Q: The target is the Knr4/Smi1-like domain-containing protein from Acinetobacter: MDVINKIKSKLQKQNVSLNTPATWQEILAFEYKYQVKLSPILRTYFLEFNGIANRDMDDNYFTFLSLADFQLFESISSYYDKDKHLYPNCFVFSDYLVWCWGYVVQLDQLGLDGVVYHVGGSSKRKIADSFTAFLQQYLIDSNELL

The starting antibody Fv, with heavy (HC) and light (LC) chains each numbered sequentially, is: VH: QVQLQQSGADLVRPGASVKLSCTASGFTFTNYRIHWVKQRPEQGLEWIGRILPNSGVTKYAPKFQDKATLTADTSSNTAYLQLSSLTSEDTAVYYCGRDVLIESWGQGTTLTVSS VL: DIVMTQSQKLMSTSVGDRVSITCKASQIIHIMLAWYQQKPGQSPKPLIYLASNRHTGVPDRFTGSGSGTDFTLTINNVQSDDLADYFCLQDVLRYATFGAGTKLELK

Modelled complex:
């Protein structure tokens, strides 16, 4: 995926360390545990990039999470307990400035390129039709991610 | 104590270039964004840009893209603002500031561009 | 570009009054807003970060509120020492931008 390689290059230029790539075995275990199928772009993200090391932030204060830290939003968000039922099968892959807000991607059993939602900010909303679209907007520092 | 010590007042001719400095102490210089801000009395505060000293990555306001160059020297804990092709509109006080939402400010450097 | 609008350029007040200074963003910035106080000949002094958090040493009579696009700095029980210029700043993603400022004066 060209977009994943561009993101890796962007982060390496910032002297940001990346996690050790996930293994195919870890991908299959995740999919079995949650009864989902990761999209091709998400598989590539974990197998080649796997987020920023040590939960560090990039120059714009985005964190990108590893497969090991890729958790169901409903299971980790006591901050938004009243709203967690609105985001079934959504997994947290990024946050901004230590949870000023976060980003979740919706998974399914078909491996579709899932919708991305903004959570934890002044409003909840869909911000991208797919994980691919989110990454493309991230590359250009788009205000659409707000 | 966090400190941002800026270079002293400067008087320069139109068309020249100038390099203003901001020396940091009391924190790990390489870990924090350094901002630069211009202030003319009638214009208020204008954000010029920022640099992350660890990587040298910069961002600039569009108005300053062709006017300003931000650099940092991690060995001296000093950030620099270079202004080129100076005109009377560059006469201002210039501030450096640290980190998210500019939480700490230097004392300012007065630049006068006069023939 | 995100434009920050402070519609009140000048506000007259009396000691002991409650004053509200407004700042509006041209697009959503969530809570990525700061407020600064500046007196003549001085650097800007940080007052509020992340829309509502007071910086260390800022009196309780200063409160920040709002999120999204509409923000307010409220000064309760105005003191003569509070007479200054007040600026908002957004700092999210591409570029930071300042509001044009609001001058608070006596009477």
């Amino acid at each position: 995926m060209d977009v994943i390689n561009k993101i890796k290059s962007k982060l390496q230029k910032q002297n940001v360390s990346l996690n050790t790539p996930a293994t195919w075995q870890e991908i299959l275990a995740f999919e079995y545990k949650y009864q989902v199928k990761l999209s091709p772009i998400l598989r590539t993200y974990f197998l080649e990039f796997n987020g920023i090391a040590n939960r560090d932030m990039d120059d714009n204060y985005f964190t990108f999470l590893s497969l090991a830290d890729f958790q169901l939003f409903e299971s980790i968000s006591s901050y938004y307990d009243k709203d967690k039922h609105l985001y079934p099968n959504c997994f947290v892959f990024s946050d901004y400035l230590v949870w000023c807000w976060g980003y979740v991607v919706q998974l399914d059993q078909l491996g579709l390129d899932g919708v991305v939602y903004h959570v934890g900010g002044s409003s909840k909303r869909k911000i991208a039709d797919s994980f691919t679209a989110f990454l493309q907007q991230y590359l250009i520092d788009s205000n659409e991610l707000l | 104590q966090v400190q941002l010590q800026q270079s002293g007042a400067d008087l320069v001719r139109p068309g020249a270039s100038v390099k203003l400095s901001c020396t940091a102490s009391g924190f790990t210089f390489t870990n924090y964004r350094i901002h630069w801000v211009k202030q003319r009395p009638e214009q208020g505060l204008e954000w010029i840009g920022r640099i992350l000293p660890n990587s040298g990555v910069t961002k600039y306001a569009p108005k300053f893209q062709d006017k300003a160059t931000l650099t940092a020297d991690t060995s001296s804990n000093t950030a620099y603002l270079q202004l080129s092709s100076l005109t009377s509109e560059d006469t201002a006080v210039y501030y450096c500031g640290r980190d998210v939402l500019i939480e700490s400010w230097g004392q300012g450097t007065t630049l006068t561009v006069s023939s | 570009d995100i434009v920050m609008t402070q519609s009140q350029k000048l506000m007259s007040t009396s000691v002991g009054d409650r004053v509200s200074i407004t700042c509006k963003a041209s697009q959503i910035i969530h809570i990525m807003l700061a407020w600064y106080q500046q007196k003549p000949g001085q650097s800007p002094k940080p007052l509020i970060y992340l829309a509502s958090n007071r910086h260390t040493g800022v009196p309780d009579r200063f409160t920040g509120s709002g999120s999204g696009t509409d923000f307010t700095l409220t000064i309760n029980n105005v003191q003569s020492d509070d007479l200054a210029d007040y600026f908002c700043l957004q700092d999210v993603l591409r570029y930071a931008t300042f509001g044009a400022g609001t001058k608070l004066e006596l009477k």

A: Every structure and binding outcome here comes from prediction, not measurement.

Q: After HC Asn54 to Arg, HC Lys59 to Arg and LC Val92 to Ile, is the antibody predicted to bind more or less avidly?

A: Apparently neither, so the start remains the parent sequence. In heavy CDR2, Arg54 adds a salt bridge to target Asp56 and hydrogen bonds to the target's Gln14 and Met57 backbone. Arg59 keeps the bridge to target Asp141 and adds one to target Asp59. Lost packing, of Ile92 against target Tyr96 and LC Gln27 against target Asn143, may offset these gains.

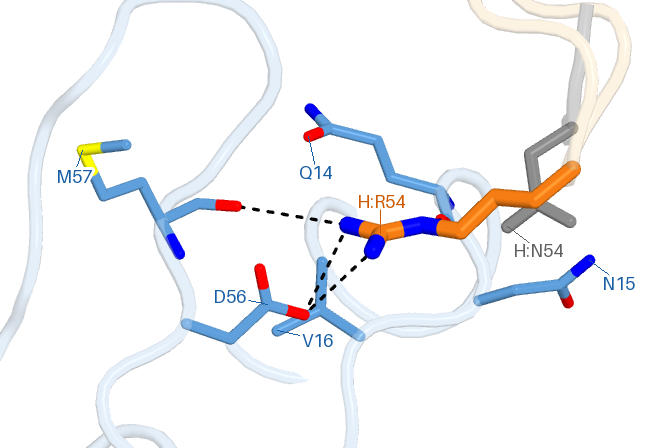
HC Asn54 to Arg near target Gln14, Asp56 and Met57, with the old side chain gray, the new orange and the target blue. Dashes in these pictures mark polar contacts in a single prediction; the text goes by what most predictions agree on, which may be fewer bonds.

Q: Are HC Asp99 to Glu, HC Val100 to Pro and LC Val92 to Thr favourable or unfavourable?

A: Strongly unfavourable in the prediction, which finds no reliable binding arrangement. In the parent's CDR3 loops, Asp99 hydrogen-bonds to target Tyr61, Val100 rests against target Tyr61 and Leu97, and Val92 meets target Tyr96, Trp101 and Leu146. Proline may distort its loop, and threonine's hydroxyl may suit that greasy patch poorly.

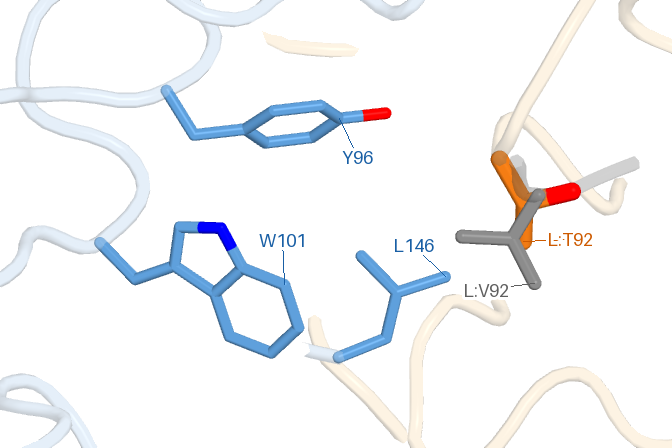
LC Val92 to Thr beside target Tyr96, Trp101 and Leu146.

Q: Do HC Ser55 to Ala, HC Leu101 to Phe and LC Tyr95 to Arg raise predicted binding?

A: They don't; they lower it sharply, leaving the docking uncertain. Of the original residues, only Ser55 steadily touches the target, at Gln14. Leu101 and Tyr95 might support the CDR3 loops, but the contacts don't identify a cause.

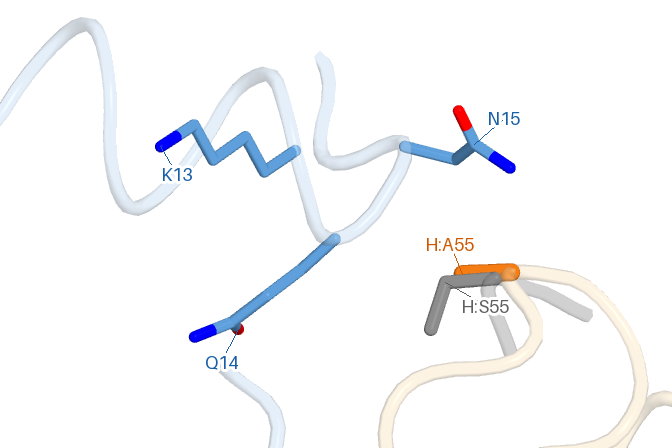
HC Ser55 to Ala, overlaid on the parent's pose, near target Lys13, Gln14 and Asn15.

Q: Could HC Asn54 to Thr and LC Met32 to Leu weaken the interaction?

A: Yes, they are predicted to weaken it greatly, and no dependable complex emerges. Asn54 bonds to target Asn15 through its backbone, which threonine could in principle retain. Met32, in light CDR1, nestles among target Tyr96, Leu97 and Trp101, where branched leucine may fit worse than flexible methionine.

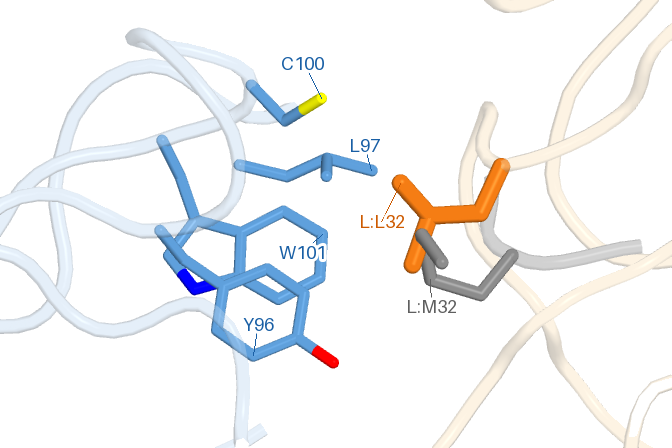
LC Met32 to Leu among target Tyr96, Leu97 and Trp101.

Q: What do HC Asn54 to Arg, HC Ser55 to Ala and LC Leu33 to Val do to the strength of the complex?

A: They strengthen it in the prediction, and this becomes the parent sequence. Arg54 retains the backbone bond to target Asn15, adds a hydrogen bond to the target's Gln14 backbone and pairs with target Asp56. Ala55 extends serine's packing from target Gln14 to Asn15 too. Position 33 has no steady target contact either way. Arg54 came without a net gain in trial 1, so the credit belongs to the combination.

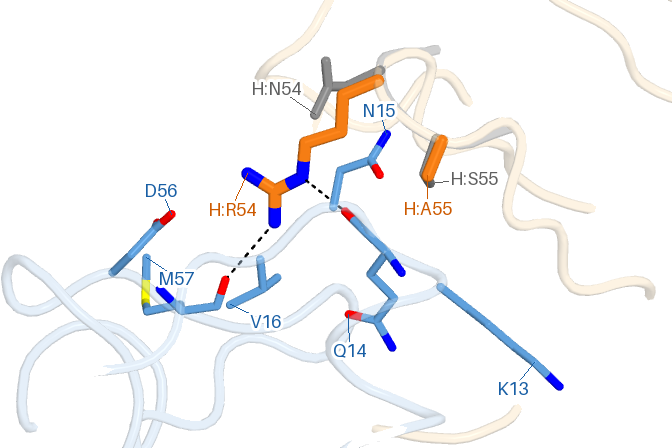
HC Asn54 to Arg and Ser55 to Ala beside target Gln14, Asn15 and Asp56.

Q: With LC His30 to Asn, Met32 to Glu and Asp91 to Phe, is modelled binding more or less avid?

A: Far less avid, it seems, with no trustworthy placement on the target. His30 lies against target Trp101, His118 and Leu146 and hydrogen-bonds to His118; asparagine lacks its ring. Glu32 would put a charge among hydrophobic side chains, probably at a cost. Asp91 only grazes target Tyr96, and phenylalanine might crowd that spot.

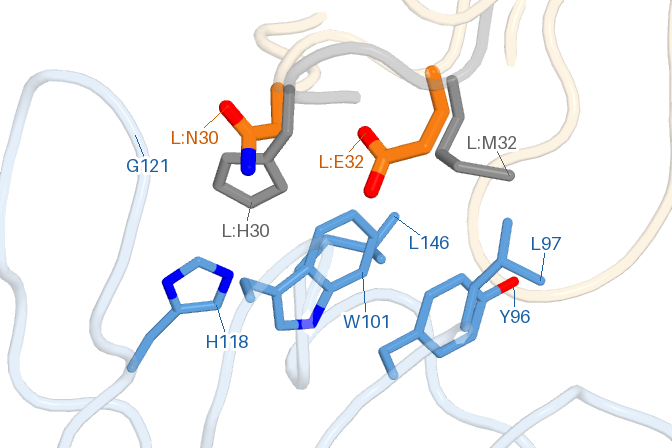
LC His30 to Asn and Met32 to Glu, overlaid on the parent's pose, near target Tyr96, Trp101 and His118.

Q: Are HC Leu52 to Tyr, HC Val57 to Phe and LC Leu93 to Pro favourable or unfavourable?

A: Very unfavourable, by prediction, and the binding mode becomes unclear. Leu52 brushes target Gln14 and Asp59, while Val57 sits against Gln14, perhaps leaving little room for aromatic rings. Leu93 covers target Phe62 and Leu146; proline could give up that coverage and bend light CDR3.

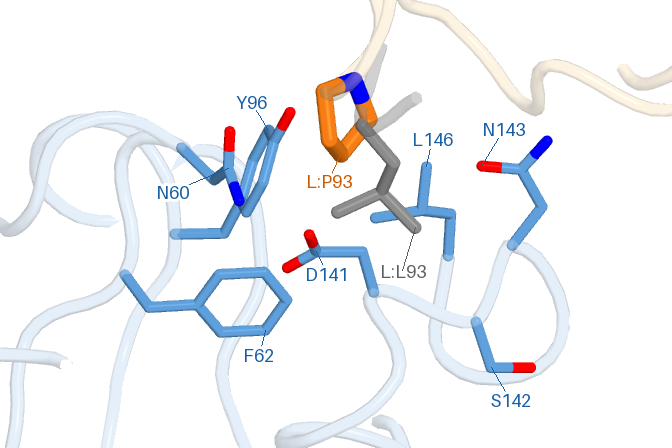
LC Leu93 to Pro near target Phe62 and Leu146.

Q: Do HC Arg54 to Lys and HC Lys59 to Arg raise predicted binding?

A: They do, and both enter the parent sequence. Lys54 keeps the backbone bond to target Asn15 but loses the links to target Gln14 and Asp56. Arg59 bridges target Asp59 as well as Asp141, despite approaching the like charge of target Lys10. Its broad guanidinium group may outweigh those losses, though neither edit is tested alone.

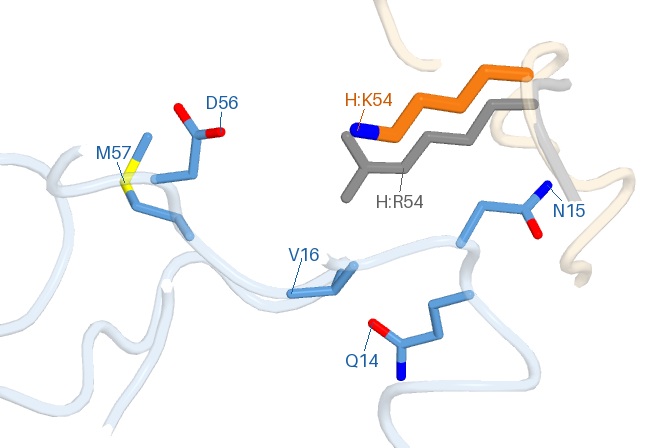
HC Arg54 to Lys near target Gln14, Asn15 and Asp56.

Q: Could HC Pro53 to Phe, HC Lys54 to Arg and LC Val92 to Ile weaken the interaction?

A: Unlikely; they are predicted to strengthen it, and all join the parent sequence. Arg54 recovers its links to target Gln14 and Asp56 and leans on Asn15. Ile92 keeps contact with target Trp101 and Leu146, trading packing against Tyr96 for a backbone hydrogen bond to it. Nearby, LC Arg94 gains hydrogen bonds to target Asn60 and Asn143. Position 53 makes no steady target contact before or after, so any effect is presumably indirect.

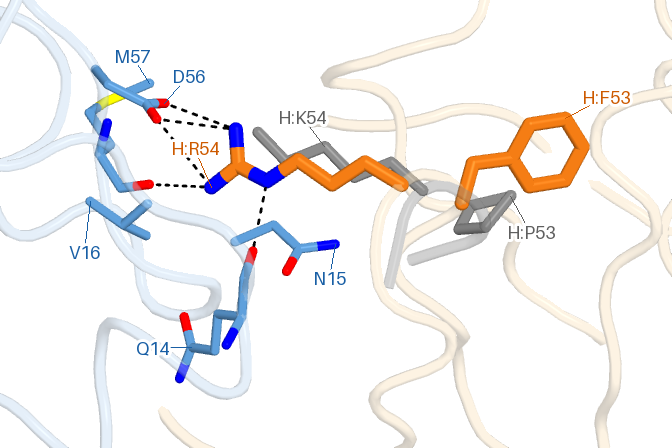
HC Lys54 to Arg and Pro53 to Phe, with target Gln14, Asn15 and Asp56.

Q: What do HC Arg59 to Pro and LC Met32 to Asn do to the strength of the complex?

A: They weaken it severely in the prediction, which settles on no credible arrangement. Proline cannot replace Arg59's salt bridges to target Asp59 and Asp141. Short, polar asparagine is probably a poor substitute for Met32, which now touches target Tyr61 as well as Tyr96, Leu97 and Trp101.

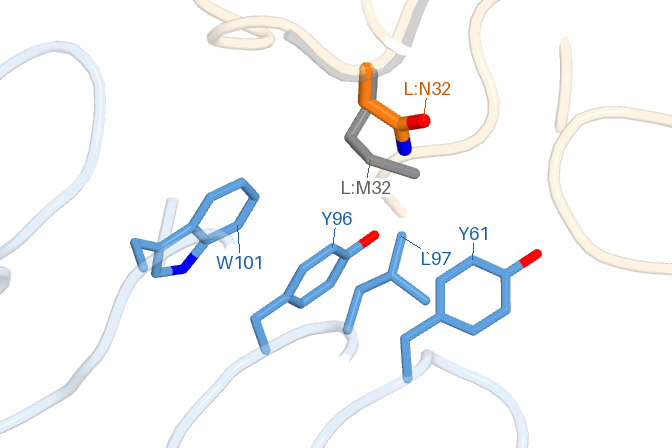
LC Met32 to Asn, overlaid on the parent's pose, among target Tyr61, Tyr96, Leu97 and Trp101.

Q: After HC Val100 to Gly and LC Leu50 to Tyr, is binding expected to be more or less avid?

A: Much less avid, it seems. Gly100 makes a backbone hydrogen bond to target Tyr61 but loses valine's packing against Tyr61 and Leu97. In light CDR2, Tyr50 touches target Leu97, whereas leucine touches target Cys100. The new contacts apparently don't repay the lost hydrophobic fit.

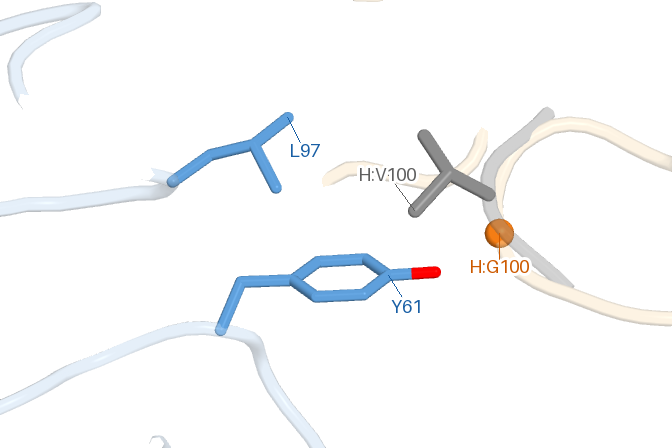
HC Val100 to Gly beside target Tyr61 and Leu97.

Q: Are HC Arg59 to Lys, LC Ile92 to Val and LC Arg94 to Lys favourable or unfavourable?

A: Unfavourable, by prediction. Lys59 holds target Asp141 but releases target Asp59. Val92 loses target Trp101 and swaps its backbone bond to Tyr96 for packing. Lys94 merely skims target Ile140, abandoning arginine's hydrogen bonds to target Asn60, Asp141 and Asn143. Lysine preserves the charge, so arginine's reach and extra hydrogen-bond donors may matter.

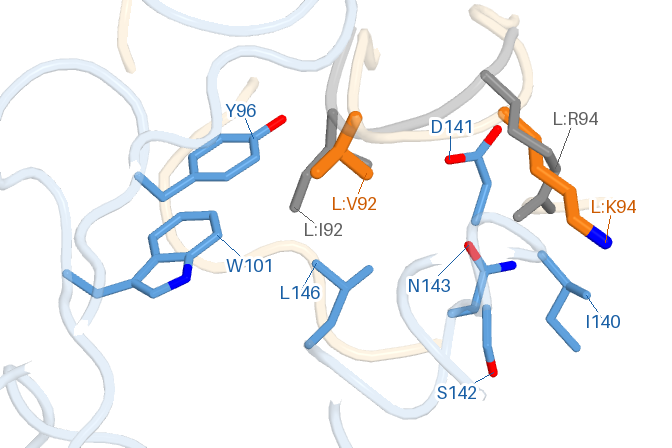
LC Ile92 to Val and Arg94 to Lys near target Trp101, Ile140, Asp141 and Asn143.

Q: Do HC Arg54 to Asn, HC Arg59 to Lys and LC Asp91 to Glu raise predicted binding?

A: They don't; it falls steeply. Asn54 keeps only the backbone bond to target Asn15, and Lys59 hydrogen-bonds to target Asn60 instead of bridging the aspartates. Glu91 retains a hydrogen bond to target Tyr61 and adds packing, but LC Gln27, His30 and Leu93 each lose some contact. The missing salt bridges probably hurt, and the longer glutamate may shift the light chain.

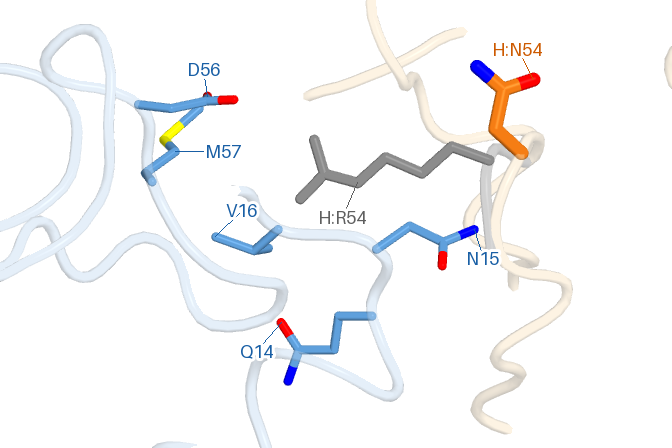
HC Arg54 to Asn near target Gln14, Asn15 and Asp56.

Q: Could HC Leu52 to Asn and LC Met32 to Phe weaken the interaction?

A: Yes, a large weakening is predicted, with no convincing docked structure. Asn52 may not reproduce leucine's packing against target Gln14. Phenylalanine keeps position 32 hydrophobic, but its rigid ring may not fit among target Tyr61, Tyr96, Leu97 and Trp101.

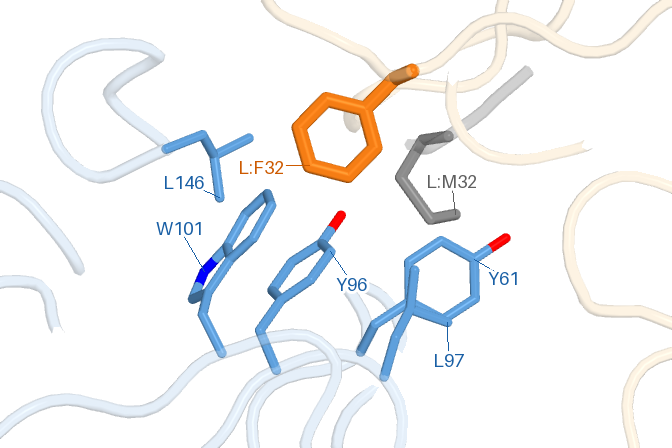
LC Met32 to Phe among target Tyr61, Tyr96, Leu97 and Trp101.

Q: Which design is best overall?

A: The parent sequence from trial 9, predicted to bind far better than the start. It carries HC Phe53, Arg54, Ala55 and Arg59, with LC Val33 and Ile92: VH: QVQLQQSGADLVRPGASVKLSCTASGFTFTNYRIHWVKQRPEQGLEWIGRILFRAGVTRYAPKFQDKATLTADTSSNTAYLQLSSLTSEDTAVYYCGRDVLIESWGQGTTLTVSS VL: DIVMTQSQKLMSTSVGDRVSITCKASQIIHIMVAWYQQKPGQSPKPLIYLASNRHTGVPDRFTGSGSGTDFTLTINNVQSDDLADYFCLQDILRYATFGAGTKLELK

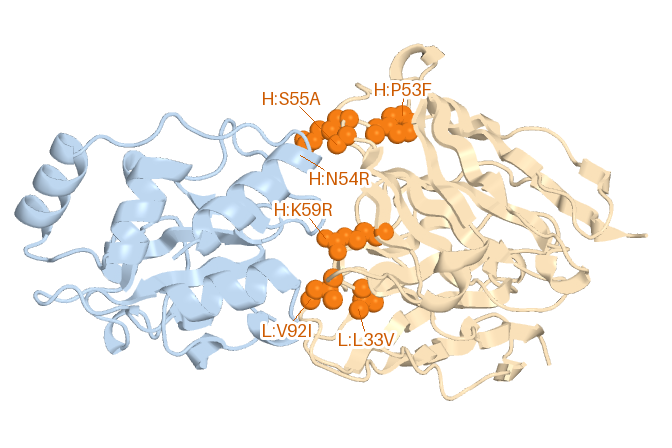
The whole final complex, with the target pale blue, the binder pale orange and side chains that differ from the start as orange spheres.

Q: What does this target want from a binder?

A: The predictions favor close-fitting side chains against its hydrophobic surface: LC Met32 and HC Val100 at target Tyr61 and Leu97, and LC His30, Ile92 and Leu93 around target Trp101 and Leu146. On the acidic surface they favor arginines, with HC Arg50 and Arg59 at target Asp59, and HC Arg59 and LC Arg94 at target Asp141. HC Arg54 reaches target Asp56, though lysine is tolerated there. Compact HC Leu52, Ala55 and Val57 suit target Gln14. Salt bridges alone seem insufficient, since the best design differs from neutral trial 1 only by HC Phe53, HC Ala55 and LC Val33.

The predictions argue against replacing LC Met32, stripping HC Val100's side chain, or putting prolines or bulky aromatics at contact positions. Because edits always come in groups, each single-position lesson remains an inference.